The target is the C-terminal domain of CinA type S from Klebsiella pneumoniae. The site comprises a helical face, an adjacent β-strand and nearby loops, and the binder is a 125-residue nanobody. All structures and binding outcomes described here are computed predictions, not measurements.

Target sequence: MTDSELMQLSEKIGRALKARGATVTTAESCTGGWIAKAITDIAGSSAWFERGFVTYSNEAKSQMIGVSEATLRDNGAVSEPVVVEMAIGALRAARADYAISVAASPGRMAAASKSRSARYGSASPA

Starting nanobody: QVQLVESGGGSVQAGGSLRLSCAASGTTLSTYSTGWFRQAPGKEREGVAALITSSGSTYYADSVKGRFTVSLDNAKNTVYLQMNSLKPEDTALYYCAAFYSISVGDIILILAAYWGQGTQVTVSA

Structure prediction before any mutation:
Amino acid sequence: MTDSELMQLSEKIGRALKARGATVTTAESCTGGWIAKAITDIAGSSAWFERGFVTYSNEAKSQMIGVSEATLRDNGAVSEPVVVEMAIGALRAARADYAISVAASPGRMAAASKSRSARYGSASPA
Amino acid sequence: QVQLVESGGGSVQAGGSLRLSCAASGTTLSTYSTGWFRQAPGKEREGVAALITSSGSTYYADSVKGRFTVSLDNAKNTVYLQMNSLKPEDTALYYCAAFYSISVGDIILILAAYWGQGTQVTVSA
Repeated sequence: MTDSELMQLSEKIGRALKARGATVTTAESCTGGWIAKAITDIAGSSAWFERGFVTYSNEAKSQMIGVSEATLRDNGAVSEPVVVEMAIGALRAARADYAISVAASPGRMAAASKSRSARYGSASPA
Repeated sequence: QVQLVESGGGSVQAGGSLRLSCAASGTTLSTYSTGWFRQAPGKEREGVAALITSSGSTYYADSVKGRFTVSLDNAKNTVYLQMNSLKPEDTALYYCAAFYSISVGDIILILAAYWGQGTQVTVSA
């Protein structure tokens, strides 16, 4: 995905969120805040994005956004159970309507920075 | 595309039980992690329970642990929230959500992307 395509996607997401009066948060591990950067690159994004969480250590995930220590121990930090709990924790901590959470191995995001970006689905709380 | 429809809400006295259902169409729910969220009037939406597809493990908010149980019926493509020992503070609009998962190598991305319309639960003293 090109930078232009990522910016267009972020604009679409922002427009949809603004129309709903809704907010999004992020919970990121080992991405350097790349998802939050893509969101905040859009002018006016303070209307739908107030905060995101960047956590590196397992302790930070537990303390900042409430990821269970047992889940981290049993599954490892780069696992679906952990990333789902990151999303749940971020939604509550940020008091947001939607969440994007991501985990990557240390150093991996430099190699994968051009491969994928976050998406919001078509679901709409009416 | 994925469509989620909640049902089973209603009015109940404190101490009672309700079972919420979230029926999915357009996909097979067993391929998604799913969650239950609630929003009381004037409050923000909070996560209540989740079922993690890859491990079969569950998540519960502290306020509902021991009282609520999430489960999946693959044959009916439906996720349930069994709510026991209900309290007035459980009064809320309850939403079902599906978590869209993308994996590229060892990068995992989750979007809380699909939401139902909600079903009202009212617990009277």

Numbering is sequential along each chain and follows no antibody scheme. Residues belong to the nanobody unless marked as the target's. Each round mutates the template, the best design so far.

Round 1 tests S101T/A112F in CDR3, where S101 grazes target E80 and A112 shares a backbone hydrogen bond with target A99. The variant is predicted to bind less tightly than the template and is dropped. It has no reliable pose. Phenylalanine may be too bulky beside the paired backbones, although the threonine could also be responsible.

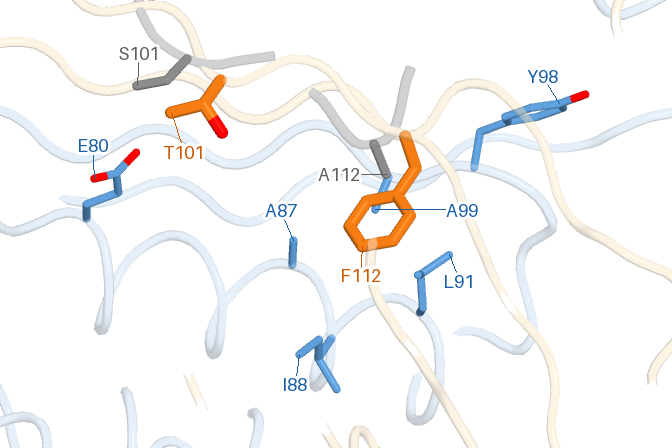
S101T/A112F near target E80, A87, L91 and A99, with old side chains gray, new ones orange and target residues blue. In every panel, a dashed line is a polar contact in that particular model; a bond that most other predictions lack is treated as absent in the text.

Round 2 makes Y114H at a CDR3 tyrosine resting on target A123. Predicted affinity is essentially unaltered, and the template stays. Histidine makes no persistent contact, and the contacts of I107 with target A104 and L111 with target R119 lapse, suggesting that these interactions contribute little.

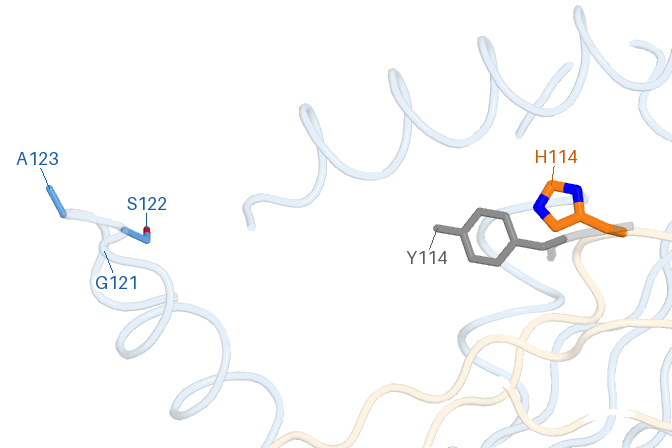
Y114H beside target G121, S122 and A123.

Round 3 tests D106Q/L111D in CDR3. D106 hydrogen-bonds to target S105 and forms a salt bridge with target R108, while L111 lies against target R119 and Y120. The pair shifts predicted binding very unfavorably and is discarded. The model cannot place this variant confidently. Losing the salt bridge or putting a charge into a hydrophobic strand could each be costly.

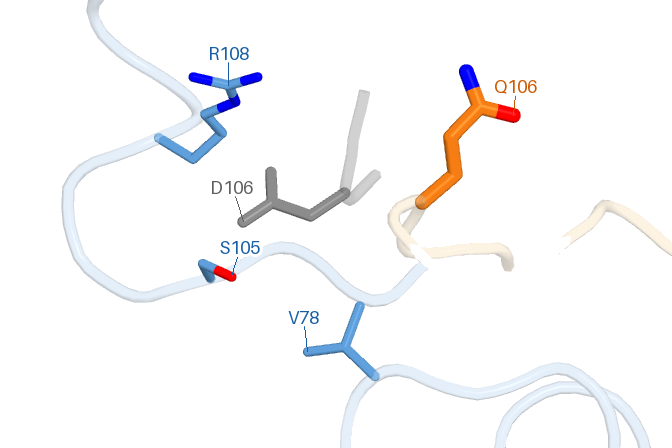
D106Q, overlaid on the template's pose, with target V78, S105 and R108.

Round 4 introduces S33R/A50I. S33 in CDR1 hydrogen-bonds to target E80, and A50 in CDR2 just reaches target I88. The modelled complex is less tight than the template's, and neither mutation is kept. Its geometry is uncertain. Arginine could in principle pair with the glutamate, but there may be too little room for one or both larger side chains.

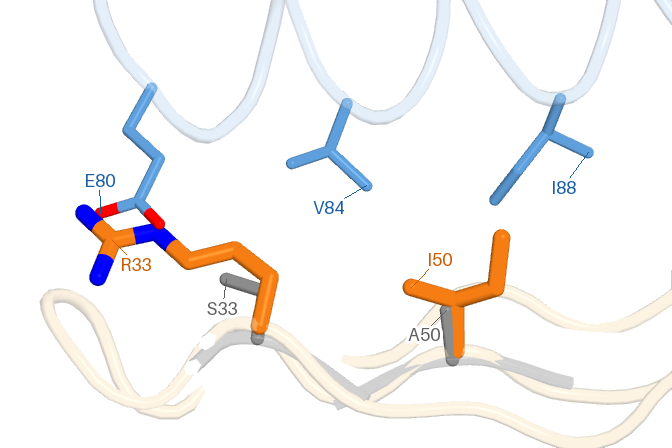
S33R/A50I, overlaid on the template's pose, with target E80, V84 and I88.

Round 5 makes A113I, at a CDR3 alanine that brushes target A123. Predicted affinity is compromised, so alanine stays. No dependable pose emerges to explain the loss, though a branched side chain might crowd the end of the CDR3 strand.

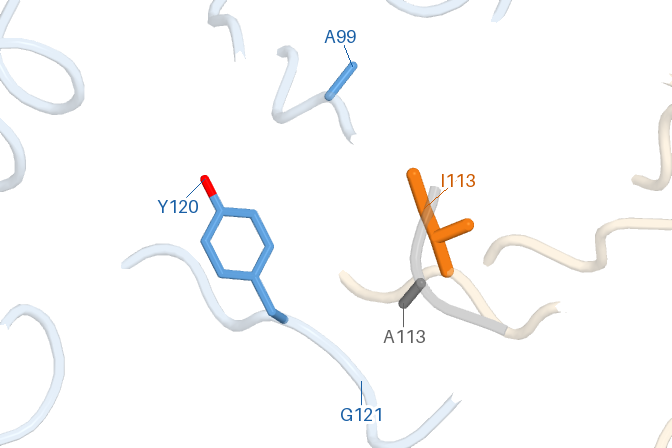
A113I, overlaid on the template's pose, with target A99, Y120 and G121.

Round 6 tests A112I, where alanine offers only its backbone hydrogen bond to target A99. The mutation shifts predicted binding very favorably and enters the template. I112 keeps that bond and packs against target A87, L91 and A99. Nearby, L109 gains target Y120, L111 exchanges target R119 for A123, and I107 loses target A104. Isoleucine probably fills a hydrophobic space between helix and strand that a methyl group leaves open.

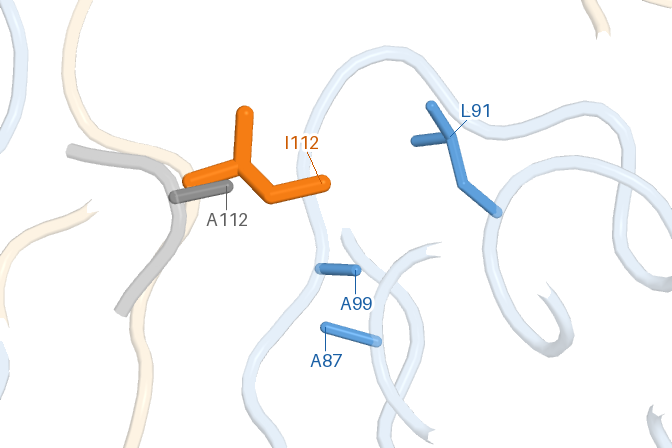
A112I with target A87, L91 and A99.

Round 7 introduces S101Y/D106W. In this template S101 hydrogen-bonds to target E80, while D106 hydrogen-bonds to target S105 and touches target R108. The variant is predicted to bind far less tightly and is set aside. It finds no convincing placement, perhaps because one or both small polar sites cannot accommodate an aromatic ring.

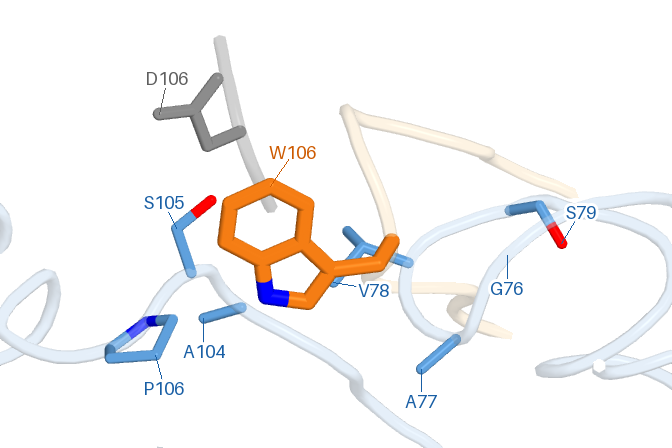
D106W, overlaid on the template's pose, with target V78, S79, A104 and S105.

Round 8 tests Y59A/D106E. Y59 in CDR2 lies across target E85 and I88, and D106 meets target S105 and R108. Predicted affinity is severely compromised, and the template stands. E106 touches both of its predecessor's partners and forms a salt bridge with target R108, but A59 has no steady contact. The nanobody shifts, S33, F37 and E44 lose interactions with target E80, L91 and R95 respectively, and D62 approaches the like-charged target D74. Loss of the tyrosine's packing is a plausible cause, though it is not tested alone.

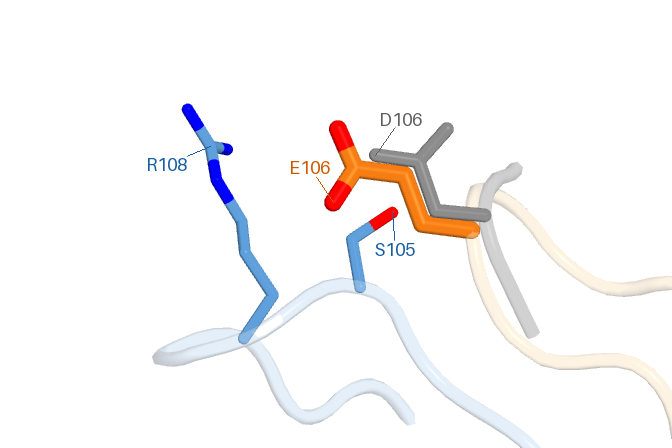
D106E with target S105 and R108.

Round 9 makes S54L/I108A. S54 in CDR2 hydrogen-bonds to target E80. I108 in CDR3 sits among target V78, S79, E80 and V83, its backbone paired with target A103. Together the mutations shift predicted binding very unfavorably and are dropped. No reliable pose remains. Removing a hydroxyl from beside the glutamate and shrinking a well-packed hydrophobic side chain may both contribute.

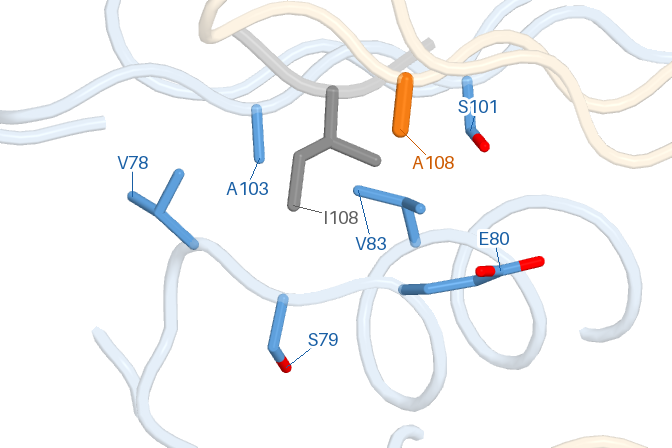
I108A with target V78, S79, E80, V83 and A103.

Round 10 tests S101K/I112W, replacing another hydrogen-bond partner of target E80 and the isoleucine against target A87, L91 and A99. The modelled complex is far less tight, so the template is retained. The binding geometry is unresolved. Tryptophan may overfill the space that isoleucine fits, and lysine may be too long despite its complementary charge.

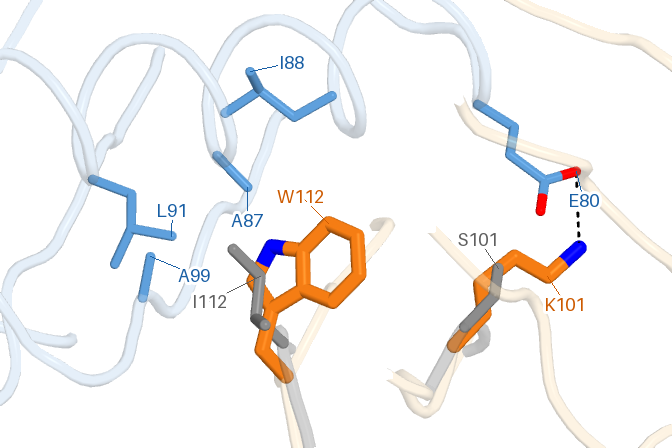
S101K/I112W with target E80, A87, I88, L91 and A99.

Round 11 introduces S55W/V104D, in CDR2 and CDR3, where neither residue has a persistent target contact. Predicted affinity is improved, and both mutations are carried forward. W55 covers target N75, S79, E80 and P81, and D104 forms a salt bridge with target R108. D106 now bonds to target S105 backbone to backbone, and I107 regains target A104. Added aromatic packing, charge pairing or both could explain the gain.

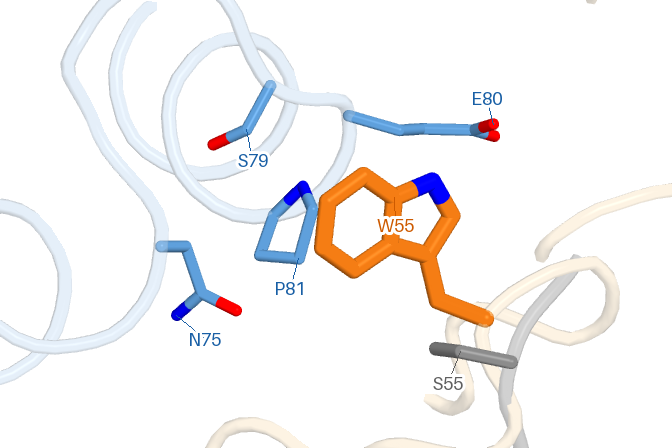
S55W with target N75, S79, E80 and P81.

Round 12 makes Y100F at a CDR3 tyrosine in marginal contact with target Y120 and A123. The mutation leaves predicted binding about where it was and is not adopted. Phenylalanine only skims target A123, so the hydroxyl appears to matter little.

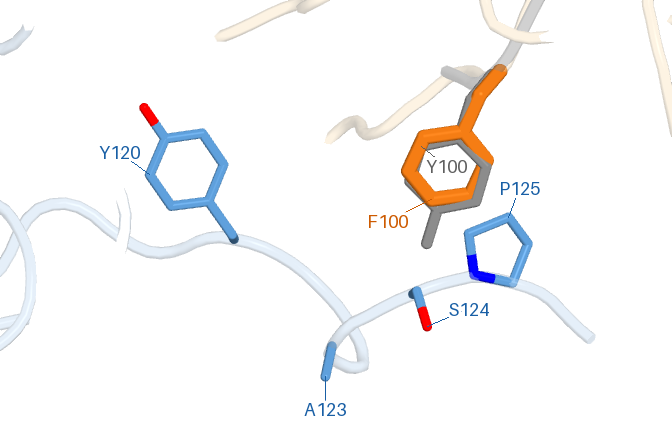
Y100F with target Y120, A123, S124 and P125.

Round 13 tests F99M/I107L in CDR3. F99 contacts target V84 and I88, and I107 contacts target A104. The variant is predicted to bind more tightly and becomes the template. M99 retains only target V84, whereas L107 reaches target V102, A104 and R108. D106 loses a salt bridge to target R108. Leucine's different branching may fit this patch better, but its effect cannot be separated from methionine's.

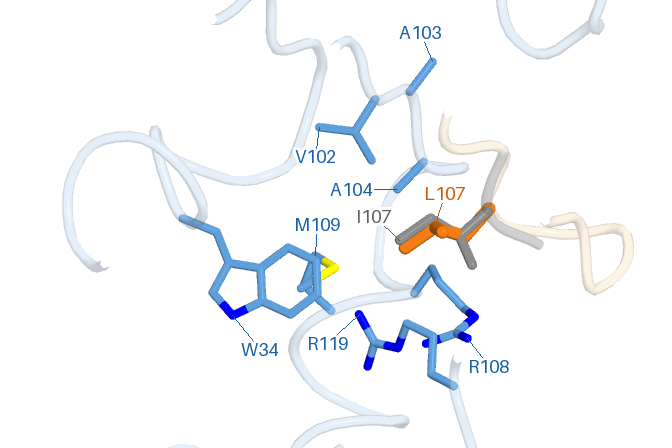
I107L with target W34, V102, A104, R108 and M109.

Round 14 introduces I108Q/L111N. I108 nestles against target V78, S79, E80 and V83, and L111 now rests on target I100. Predicted affinity is severely compromised, and both mutations are discarded. No trustworthy pose is obtained. Polar amides probably pay to shed water here without replacing the hydrophobic packing.

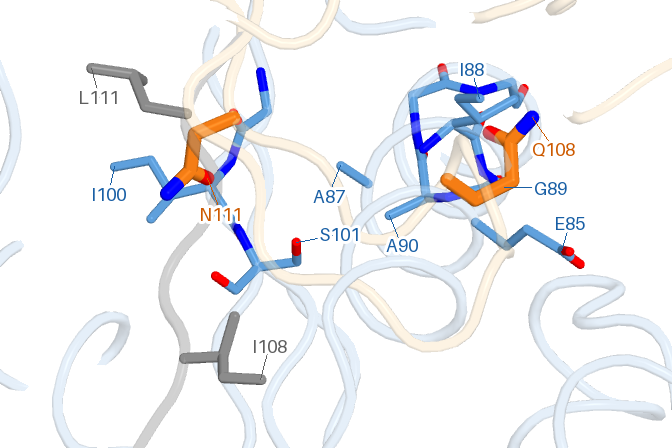
I108Q/L111N, overlaid on the template's pose, with target residues including A87, I88, A99, I100 and S101.

Round 15 tests Y59T/I112H. Y59 lies against target E85 and I88, and I112 against target A87 and A99. The pair shifts predicted binding very unfavorably and is not kept. The variant cannot be placed with confidence. Threonine may be too short to reach the helix, and histidine's polar ring may suit the nonpolar space poorly.

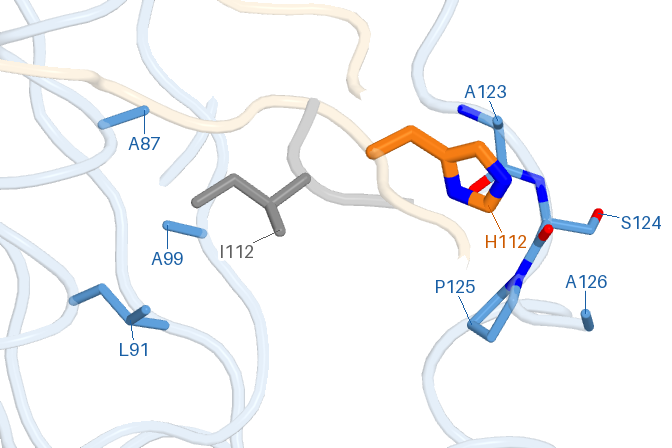
I112H, overlaid on the template's pose, with target A87, L91, A99 and A123.

The best design overall is the round 13 template, S55W/F99M/V104D/I107L/A112I. It is predicted to bind far better than the starting nanobody, and its interface is modelled with confidence.

Final nanobody: QVQLVESGGGSVQAGGSLRLSCAASGTTLSTYSTGWFRQAPGKEREGVAALITSWGSTYYADSVKGRFTVSLDNAKNTVYLQMNSLKPEDTALYYCAAMYSISDGDLILILIAYWGQGTQVTVSA

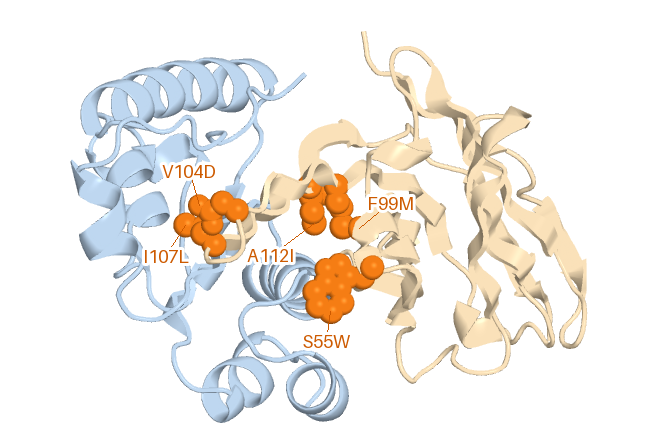
The final complex, with the target pale blue, the nanobody pale orange and side chains that differ from the start as orange spheres.

The predictions favor a hydrophobic CDR3 strand whose backbone, at I108, I110 and I112, pairs with target A103, S101 and A99. The clearest preference is for a medium-sized aliphatic side chain at position 112, where isoleucine gives the only gain traceable to a single mutation. Leucines at 107, 109 and 111 extend the packing along the target strand.

Around this core, the favored design keeps small hydrogen-bonding serines at 33, 54 and 101 beside target E80, and covers the helical face with F37, I52, Y59 and M99. Tryptophan at 55 lies over target P81 and aspartate at 104 pairs with target R108, though these two are supported only jointly. Framework E44 and E46 supply acids to the basic patch at target R92 and R95.

The predictions disfavor isoleucine at 113. On the weaker evidence of paired mutations, they also disfavor rings at 112, polar residues at 108 or 111, smaller side chains at 59 or 108, replacement of D106, and added bulk at A50 or the serines around target E80. Conservative changes at the peripheral positions 100 and 114 make little predicted difference.